Side-chain substitutions in a nanobody against glycerol-3-phosphate cytidylyltransferase

The target was bacterial glycerol-3-phosphate cytidylyltransferase, the enzyme that makes CDP-glycerol from CTP and glycerol-3-phosphate.

Target sequence: MKTIITYGTFDLFHFGHVRLLARLSEMCDQLIVGVSTDEFNAMKGKAAFFSYEQRSEIIAACKYVSKVIPEQNWQQKSTDIEKFDVDVFAIGDDWEGQFDHLKSQCDVLYLTRTDDISTTEIKNNLAVPA

The site lay mostly on helices and loops, where a pair of tryptophans offered nonpolar surface among polar and charged residues. The binder was a nanobody (VHH) of 121 residues, numbered here sequentially rather than by an antibody convention.

Starting design: QVQLQESGGGLVQPGGSLRLSCAASGFTVDDYMMSWVRQAPGEGREWVSFIAGPESPAYYADSVKGRFTIARDNVKNTLYLLMDSLKSDDTAVYYCAKTDIDEDGSARRYWGQGTQVTVSS

The two are predicted to dock like this:
């Protein structure tokens, strides 16, 4: 059984997120998604539009996702890889190199993002309040 | 304005030591993912070390584990890289980086201008 794990906030879930998860699901038997908690986002200086509960519910409903876990801190990635016997850690290629220290535990895959959608463009078109 | 200014590079003999500094302004170093990244001539960038946030342990590339130490001084708002047992393979330009994470989980980085480390006899 091949297990892939990926992490993200997944706020304002859009078809770019769907395409990412679909691509990953084609490469594994089990896709685990870590969804950032509200507390962890606050530590990163962020506030999501949807709560952790709402975001995790949305991700759990995605047909490509096998399991949702909370992402609560930075050191969790190494621990989760061992706990779930993960074969591949996947993340966007804008992070390329950043997680190479995980290569001692599993394969690290840096994915090209979908070019035809941008969260920034969506927010600009909606004139989101500060 | 986010600004990062590296210093402390230079020419050193194999087995020697250096301390790199990255003076930061426009943000608090402790609150953000901070990294040291190096680039040797003709090679890609290598993430040498990073601290992801206030309670994060330090992370190191296998090539530098046991020899390099990343540290922060929140009073001076400065990131350090303490390099011991330097080898010729450590010759590179060393960059300090601040990483912001957007709402899609994408990394946006702010880079310093870099400081040259040259290890040769």
């Amino acid at each position: 059984m091949k297990t892939i794990i990926t992490y993200g906030t997944f706020d304002l879930f859009h078809f770019g997120h769907v395409r990412l998860l679909a691509r990953l699901s084609e490469m594994c038997d089990q896709l685990i998604v870590g969804v950032s908690t509200d507390e962890f986002n606050a530590m990163k200086g962020k506030a999501a539009f949807f709560s952790y509960e709402q975001r995790s519910e949305i991700i759990a409903a995605c047909k490509y996702v096998s399991k949702v876990i909370p992402e609560q801190n930075w050191q969790q990635k190494s621990t989760d890889i061992e706990k779930f016997d993960v074969d591949v850690f996947a993340i966007g290629d804008d992070w390329e190199g950043q997680f190479d220290h995980l290569k001692s535990q599993c394969d690290v895959l840096y994915l090209t993002r979908t070019d035809d959608i941008s969260t920034t463009e969506i927010k600009n078109n909606l004139a989101v309040p500060a | 304005q986010v600004q990062l200014q590296e210093s402390g590079g230079g020419l050193v003999q194999p087995g020697g030591s250096l301390r790199l500094s990255c003076a930061a302004s426009g943000f608090t170093v402790d609150d953000y993912m901070m990294s040291w990244v190096r680039q040797a001539p003709g090679e890609g960038r290598e993430w040498v070390s990073f601290i992801a946030g206030p309670e994060s342990p330090a992370y190191y590339a296998d090539s530098v584990k046991g020899r390099f130490t990343i540290a922060r001084d929140n009073v001076k708002n400065t990131l350090y890289l303490l390099m011991d047992s330097l080898k010729s393979d450590d010759t590179a330009v060393y960059y300090c980086a601040k990483t912001d994470i957007d709402e899609d989980g994408s990394a946006r980085r702010y880079w310093g201008q870099g400081t040259q480390v040259t290890v040769s006899s």

In the starting design, the binder's CDR1 and CDR2 loops and a framework tryptophan lay against target Trp74, Gln75, Trp95, Gly97, Gln98 and His101. CDR3 also covered the target's tryptophans and extended to its Lys46, Asp94, Arg113, Thr119 and Lys123. Each variant was made from the best design so far, called the parent, and compared with it. Every structure and binding outcome described here was predicted by computation, not measured.

Variant 1. The takeaway for A107L, in CDR3, was that predicted binding deteriorated sharply. Binder Ala107 had rested against target Trp95 while its backbone hydrogen-bonded to target Asp94. With leucine, the nanobody could not be placed reliably, leaving no new contacts to interpret. A plausible inference is that the larger, branched side chain did not fit so close to the target loop. The parent was kept.

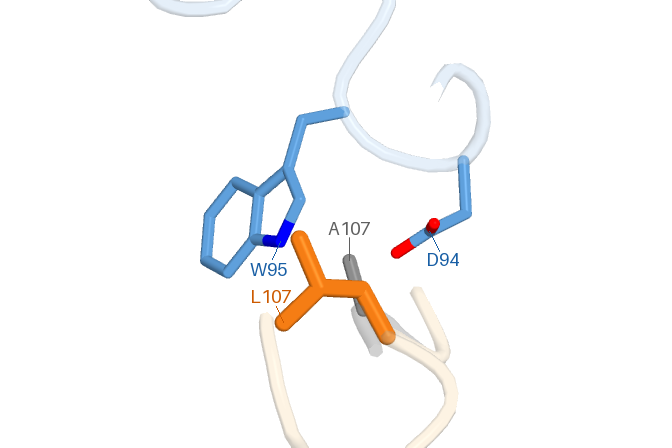
A107L is overlaid on the parent's pose, with the old side chain in gray, the new one in orange, and target Asp94 and Trp95 in blue. Here and below, any dashes link polar atoms that lie close in one sampled model; some don't hold up in repeat predictions, and the text doesn't count them.

Variant 2. P57S, in CDR2, seemed to hurt predicted binding badly. Binder Pro57 had packed against target Gln75, whereas the serine variant had no dependable bound arrangement. Proline supplies a small nonpolar surface and restricts the backbone, so the flexible, polar serine may have cost both packing and loop shape. Pro57 stayed.

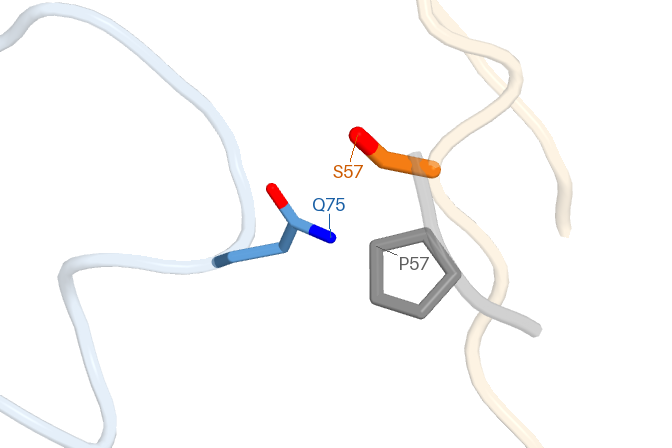
P57S is shown beside target Gln75.

Variant 3. For D104L, in CDR3, the computed effect on binding was strongly unfavorable. Binder Asp104 had lain against target Thr119, hydrogen-bonding to its side chain and backbone. A leucine side chain is similar in size but cannot form such bonds, which may explain why no trustworthy complex emerged. The substitution was dropped.

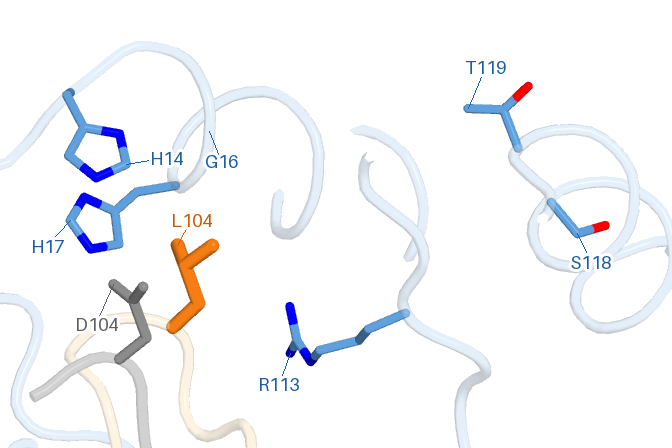
D104L is shown with target His14, Gly16, His17, Arg113, Ser118 and Thr119.

Variant 4. The D104S change seemed to do great harm to predicted binding. Serine can form hydrogen bonds, but it is shorter than aspartate and uncharged, and the model was too uncertain to show whether it reached target Thr119. Together with the leucine result, this suggested that neither size nor polarity alone could replace the carboxylate in this parent. Binder Asp104 was retained.

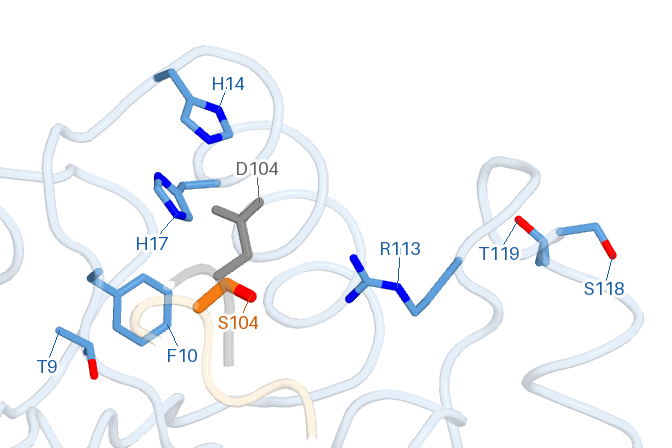
D104S is shown with target Thr9, Phe10, His14, His17, Arg113, Ser118 and Thr119.

Variant 5. Against the target, the variant combining S35M in CDR1 with S56D in CDR2 was predicted to perform far worse than the parent. Binder Ser35 had only grazed target Gln98, and binder Ser56 had done the same with target Gln75. Such light contacts did not explain the loss of a credible complex. Methionine might have crowded its neighbors, or aspartate might have disturbed CDR2, but their effects could not be separated. Neither was kept.

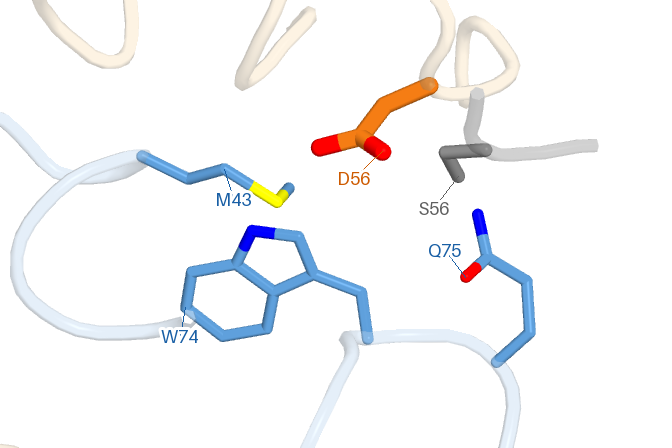
S56D is shown with target Met43, Trp74 and Gln75.

Variant 6. With S56D and Y59R together in CDR2, the takeaway was a steep fall in predicted binding. Binder Tyr59 had hydrogen-bonded to the backbone of target Gln75 and leaned on target His101; the variant's placement was unresolved. Exchanging an aromatic ring for a flexible, charged chain could have spoiled that packing. However, S56D was shared with the previous variant and was an equally reasonable suspect. The parent was unchanged.

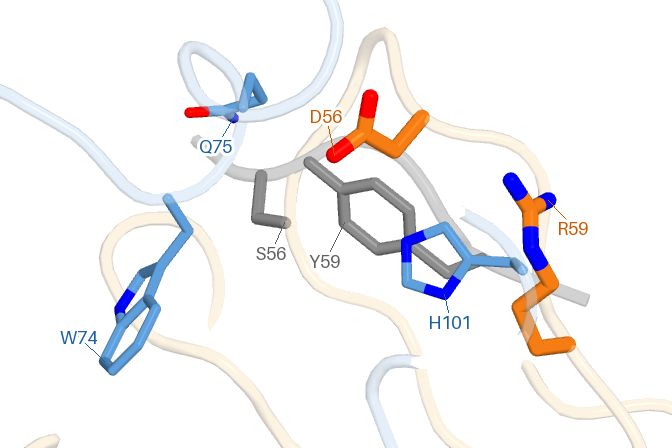
Y59R and S56D are shown with target Trp74, Gln75 and His101.

Variant 7. A107G appeared to damage modelled binding severely, and no reliable pose remained. Glycine could in principle have preserved the backbone hydrogen bond to target Asp94, but it offered no side chain to target Trp95 and probably loosened CDR3. Since leucine had also fared poorly, binder position 107 seemed to need some nonpolar surface within a tight size limit. Glycine was not carried forward.

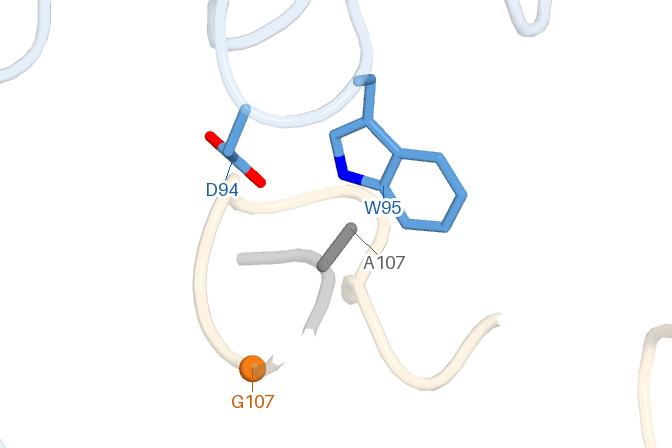
A107G is overlaid on the parent's pose beside target Asp94 and Trp95.

Variant 8. The predicted effect of A52L, in CDR2, was highly unfavorable for binding. Binder Ala52 had sat against target Trp74, while the leucine variant found no convincing position on the target. Leucine often packs well on tryptophan, but it needs room, and a space that suited a methyl group may have been too shallow. The parent stood.

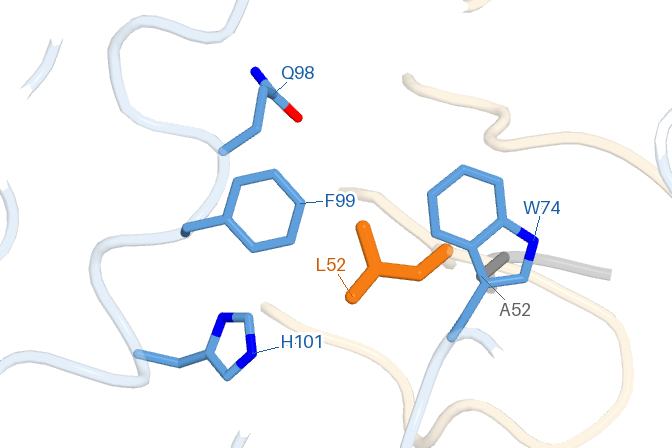
A52L is shown with target Trp74, Gln98, Phe99 and His101.

Variant 9. The A52P change seemed to help predicted binding, and this variant became the parent. Binder Pro52 packed against target Trp74 just as alanine had, so the contacts alone did not account for the gain. Proline's compact ring may have added nonpolar surface without projecting as far as leucine, or it may have steadied CDR2 in a suitable shape.

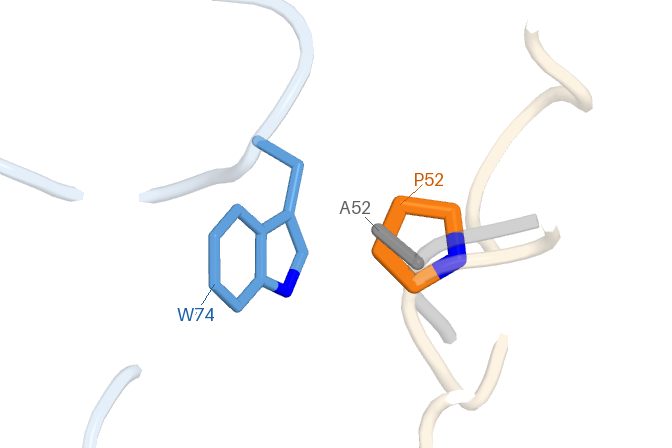
A52P is shown beside target Trp74.

Variant 10. The variant carrying Y59S in CDR2 and I101E in CDR3 performed far worse than its parent in the predictions. Binder Tyr59 had hydrogen-bonded to the backbones of target Trp74 and Gln75 and contacted target His101, while binder Ile101 had lain against target Trp74 and Trp95. No dependable complex was obtained afterward. Serine removed most of one packing surface, and glutamate introduced a charge that would be costly to bury against tryptophans. Either could have been responsible, and both were discarded.

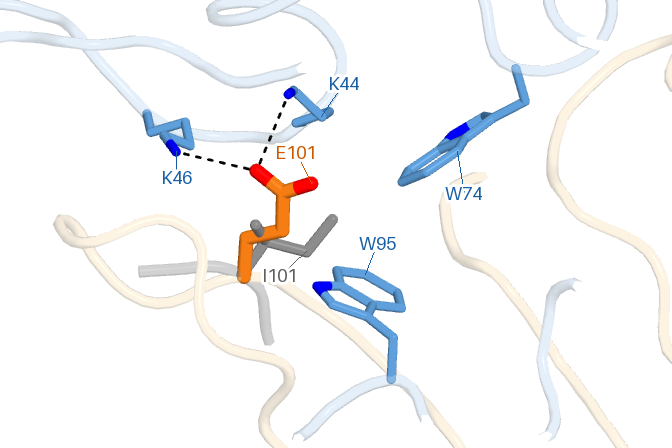
I101E is shown with target Lys44, Lys46, Trp74 and Trp95.

Variant 11. The takeaway for D102L with A107P, both in CDR3, was that predicted binding improved, and both entered the parent. Binder Pro107 gave up alanine's backbone hydrogen bond but packed against target Asp94 as well as Trp95. Binder Leu102 only brushed target Lys46, to which the Asp102 backbone had been hydrogen-bonded. Elsewhere, the backbone of binder Glu103 took up a bond to that lysine, binder Ile101 gained contact with target Lys44, and binder Ser106 lost its hydrogen bond to target Arg113. A compact, rigid residue at 107 fitted the lesson of leucine and glycine, but neither substitution was tested alone, so the credit belonged to the pair.

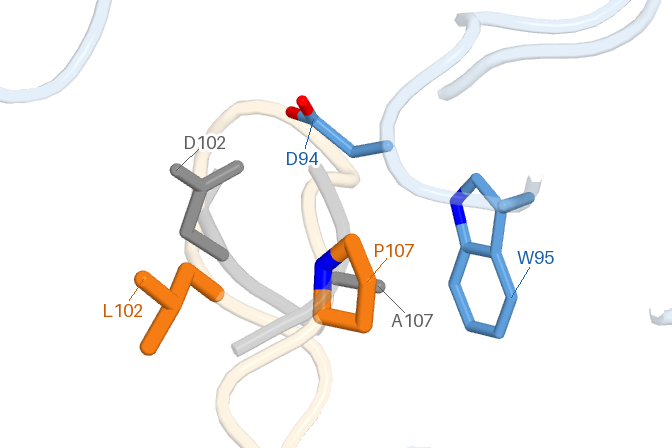
A107P and D102L are shown with target Asp94 and Trp95.

Variant 12. S106K, in CDR3, seemed not to matter for predicted binding. Binder Ser106 had made only glancing contact with target Asp94, Trp95 and Arg113. The longer lysine packed against Asp94 and Arg113, but also brought its positive charge near that of the arginine. Added contact and repulsion may have roughly cancelled. The parent kept its serine.

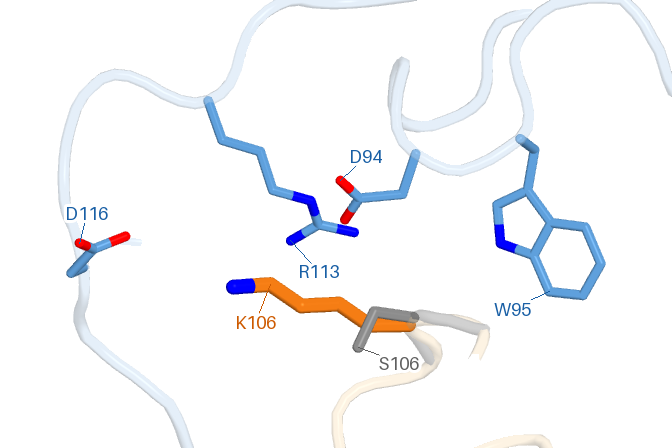
S106K is shown with target Asp94, Trp95, Arg113 and Asp116.

Variant 13. For G105D, in CDR3, the computed effect on binding was favorable, and the variant became the parent. Binder Gly105 had offered only a backbone hydrogen bond to target Trp95. Aspartate preserved it, packed against target Gly8, hydrogen-bonded to the backbone and side chain of target Thr9, and formed salt bridges with target Lys44 and Lys46. The likely explanation is that a short carboxylate reached a cluster of hydrogen-bond donors and positive charges without sacrificing the existing backbone contact.

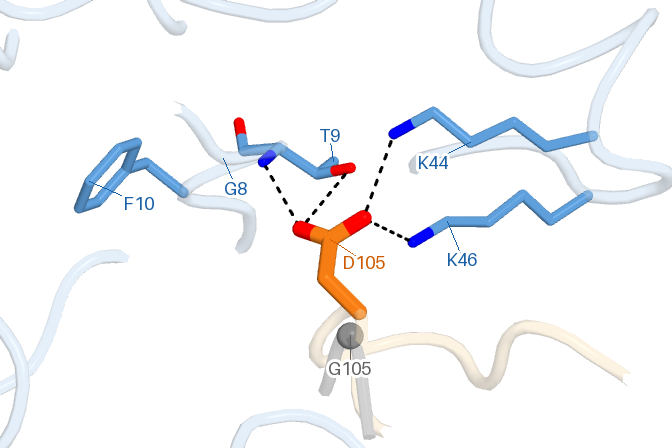
G105D is shown with target Gly8, Thr9, Phe10, Lys44 and Lys46.

Variant 14. The Y59I change seemed to do little to predicted binding. Binder Tyr59 had packed against target Trp74 and His101 and hydrogen-bonded to the backbones of target Trp74 and Gln75. Isoleucine retained only the His101 contact, and binder Trp47, in the framework, lost its hydrogen bond to the backbone of target Glu96. These bonds apparently added little in this parent, perhaps because polar groups must give up bonds to water to form them. Tyrosine was retained.

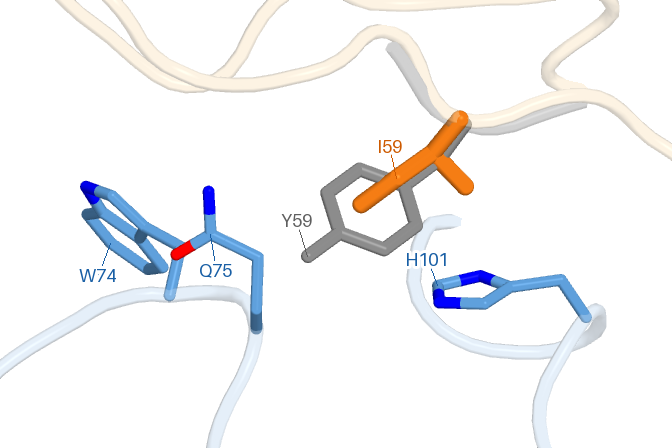
Y59I is shown with target Trp74, Gln75 and His101.

Variant 15. Against the target, the M33L variant was predicted to perform on par with the parent. Binder Met33, in CDR1, had nestled against target Trp74 and Trp95, and leucine did likewise. Unlike the alanine-to-leucine substitutions, this one roughly conserved volume as well as nonpolar character, which probably explained the tolerance. Methionine stayed.

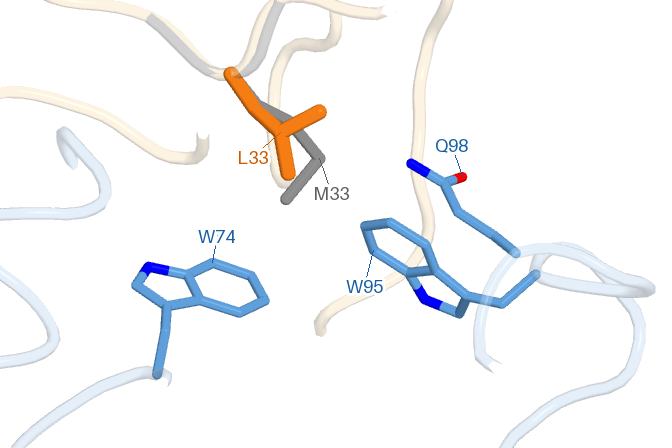
M33L is shown with target Trp74, Trp95 and Gln98.

Variant 16. For Y59F with S106K, the takeaway was that predicted binding held steady. Lacking the hydroxyl, binder Phe59 lost tyrosine's hydrogen bonds but packed against target Trp74, Gln75 and His101. Binder Lys106 rested on target Arg113, which serine had only skimmed. Nearby, binder Glu103 gained contact with target Thr120 and lost its backbone bond to target Lys46, while binder Asp104 gained a hydrogen bond to target His17 and, through its backbone, to target Arg113. The rearrangement brought no clear advantage, in keeping with the earlier single substitutions at these positions, and neither change was adopted.

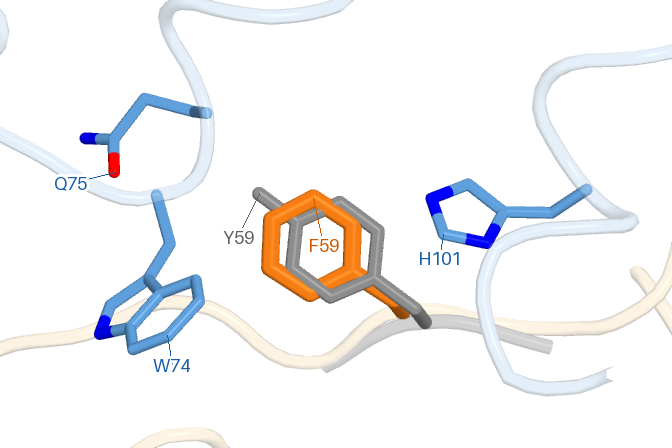
Y59F is shown with target Trp74, Gln75 and His101.

The best design overall was variant 13, which carried A52P, D102L, G105D and A107P. It ranked far above the starting design in predicted binding, and its interface was modelled with confidence.

Final design: QVQLQESGGGLVQPGGSLRLSCAASGFTVDDYMMSWVRQAPGEGREWVSFIPGPESPAYYADSVKGRFTIARDNVKNTLYLLMDSLKSDDTAVYYCAKTDILEDDSPRRYWGQGTQVTVSS

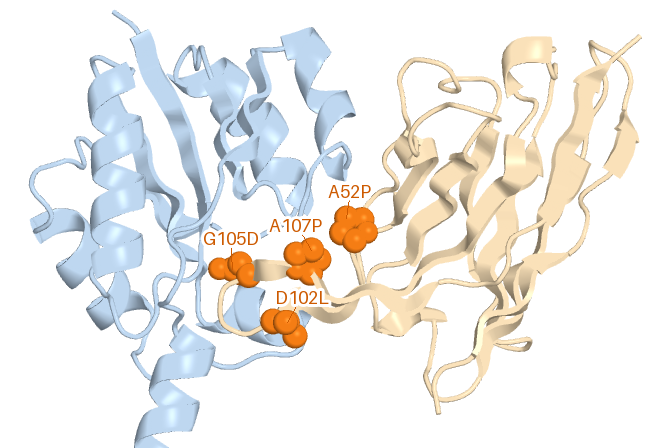
The whole final complex is shown with the target in pale blue, the binder in pale orange, and the side chains that differ from the start as orange spheres.

Taken together, the predictions favored closely fitted nonpolar side chains over target Trp74 and Trp95. Binder Met33, Pro52, Thr99, Ile101 and Pro107 covered this surface, with leucine an acceptable alternative at 33. Compact proline was preferred at 52, was favored over serine at 57, and did well at 107 when introduced with Leu102. Binder Trp47, Phe50 and Arg109 met the target stretch from Asp94 to His101, though they were never varied. Position 59 accepted tyrosine, isoleucine or phenylalanine (the last tested alongside S106K), all of which kept contact with target His101.

On the polar side, the predictions favored an acidic CDR3. Binder Asp105, facing target Thr9, Lys44 and Lys46, was the clearest case, and binder Glu103 paired with target Lys123. Binder Asp104 was also worth preserving: both replacements were costly in the starting design, although it was not among the main contacts of the final model. Lysine at 106 offered no advantage.

The predictions argued against leucine at binder positions 52 and 107, glycine at 107, serine at 57, and leucine or serine at 104. Met35, Asp56, Arg59, Ser59 and Glu101 in the binder also warranted caution, although each appeared only in paired substitutions and none could be blamed individually.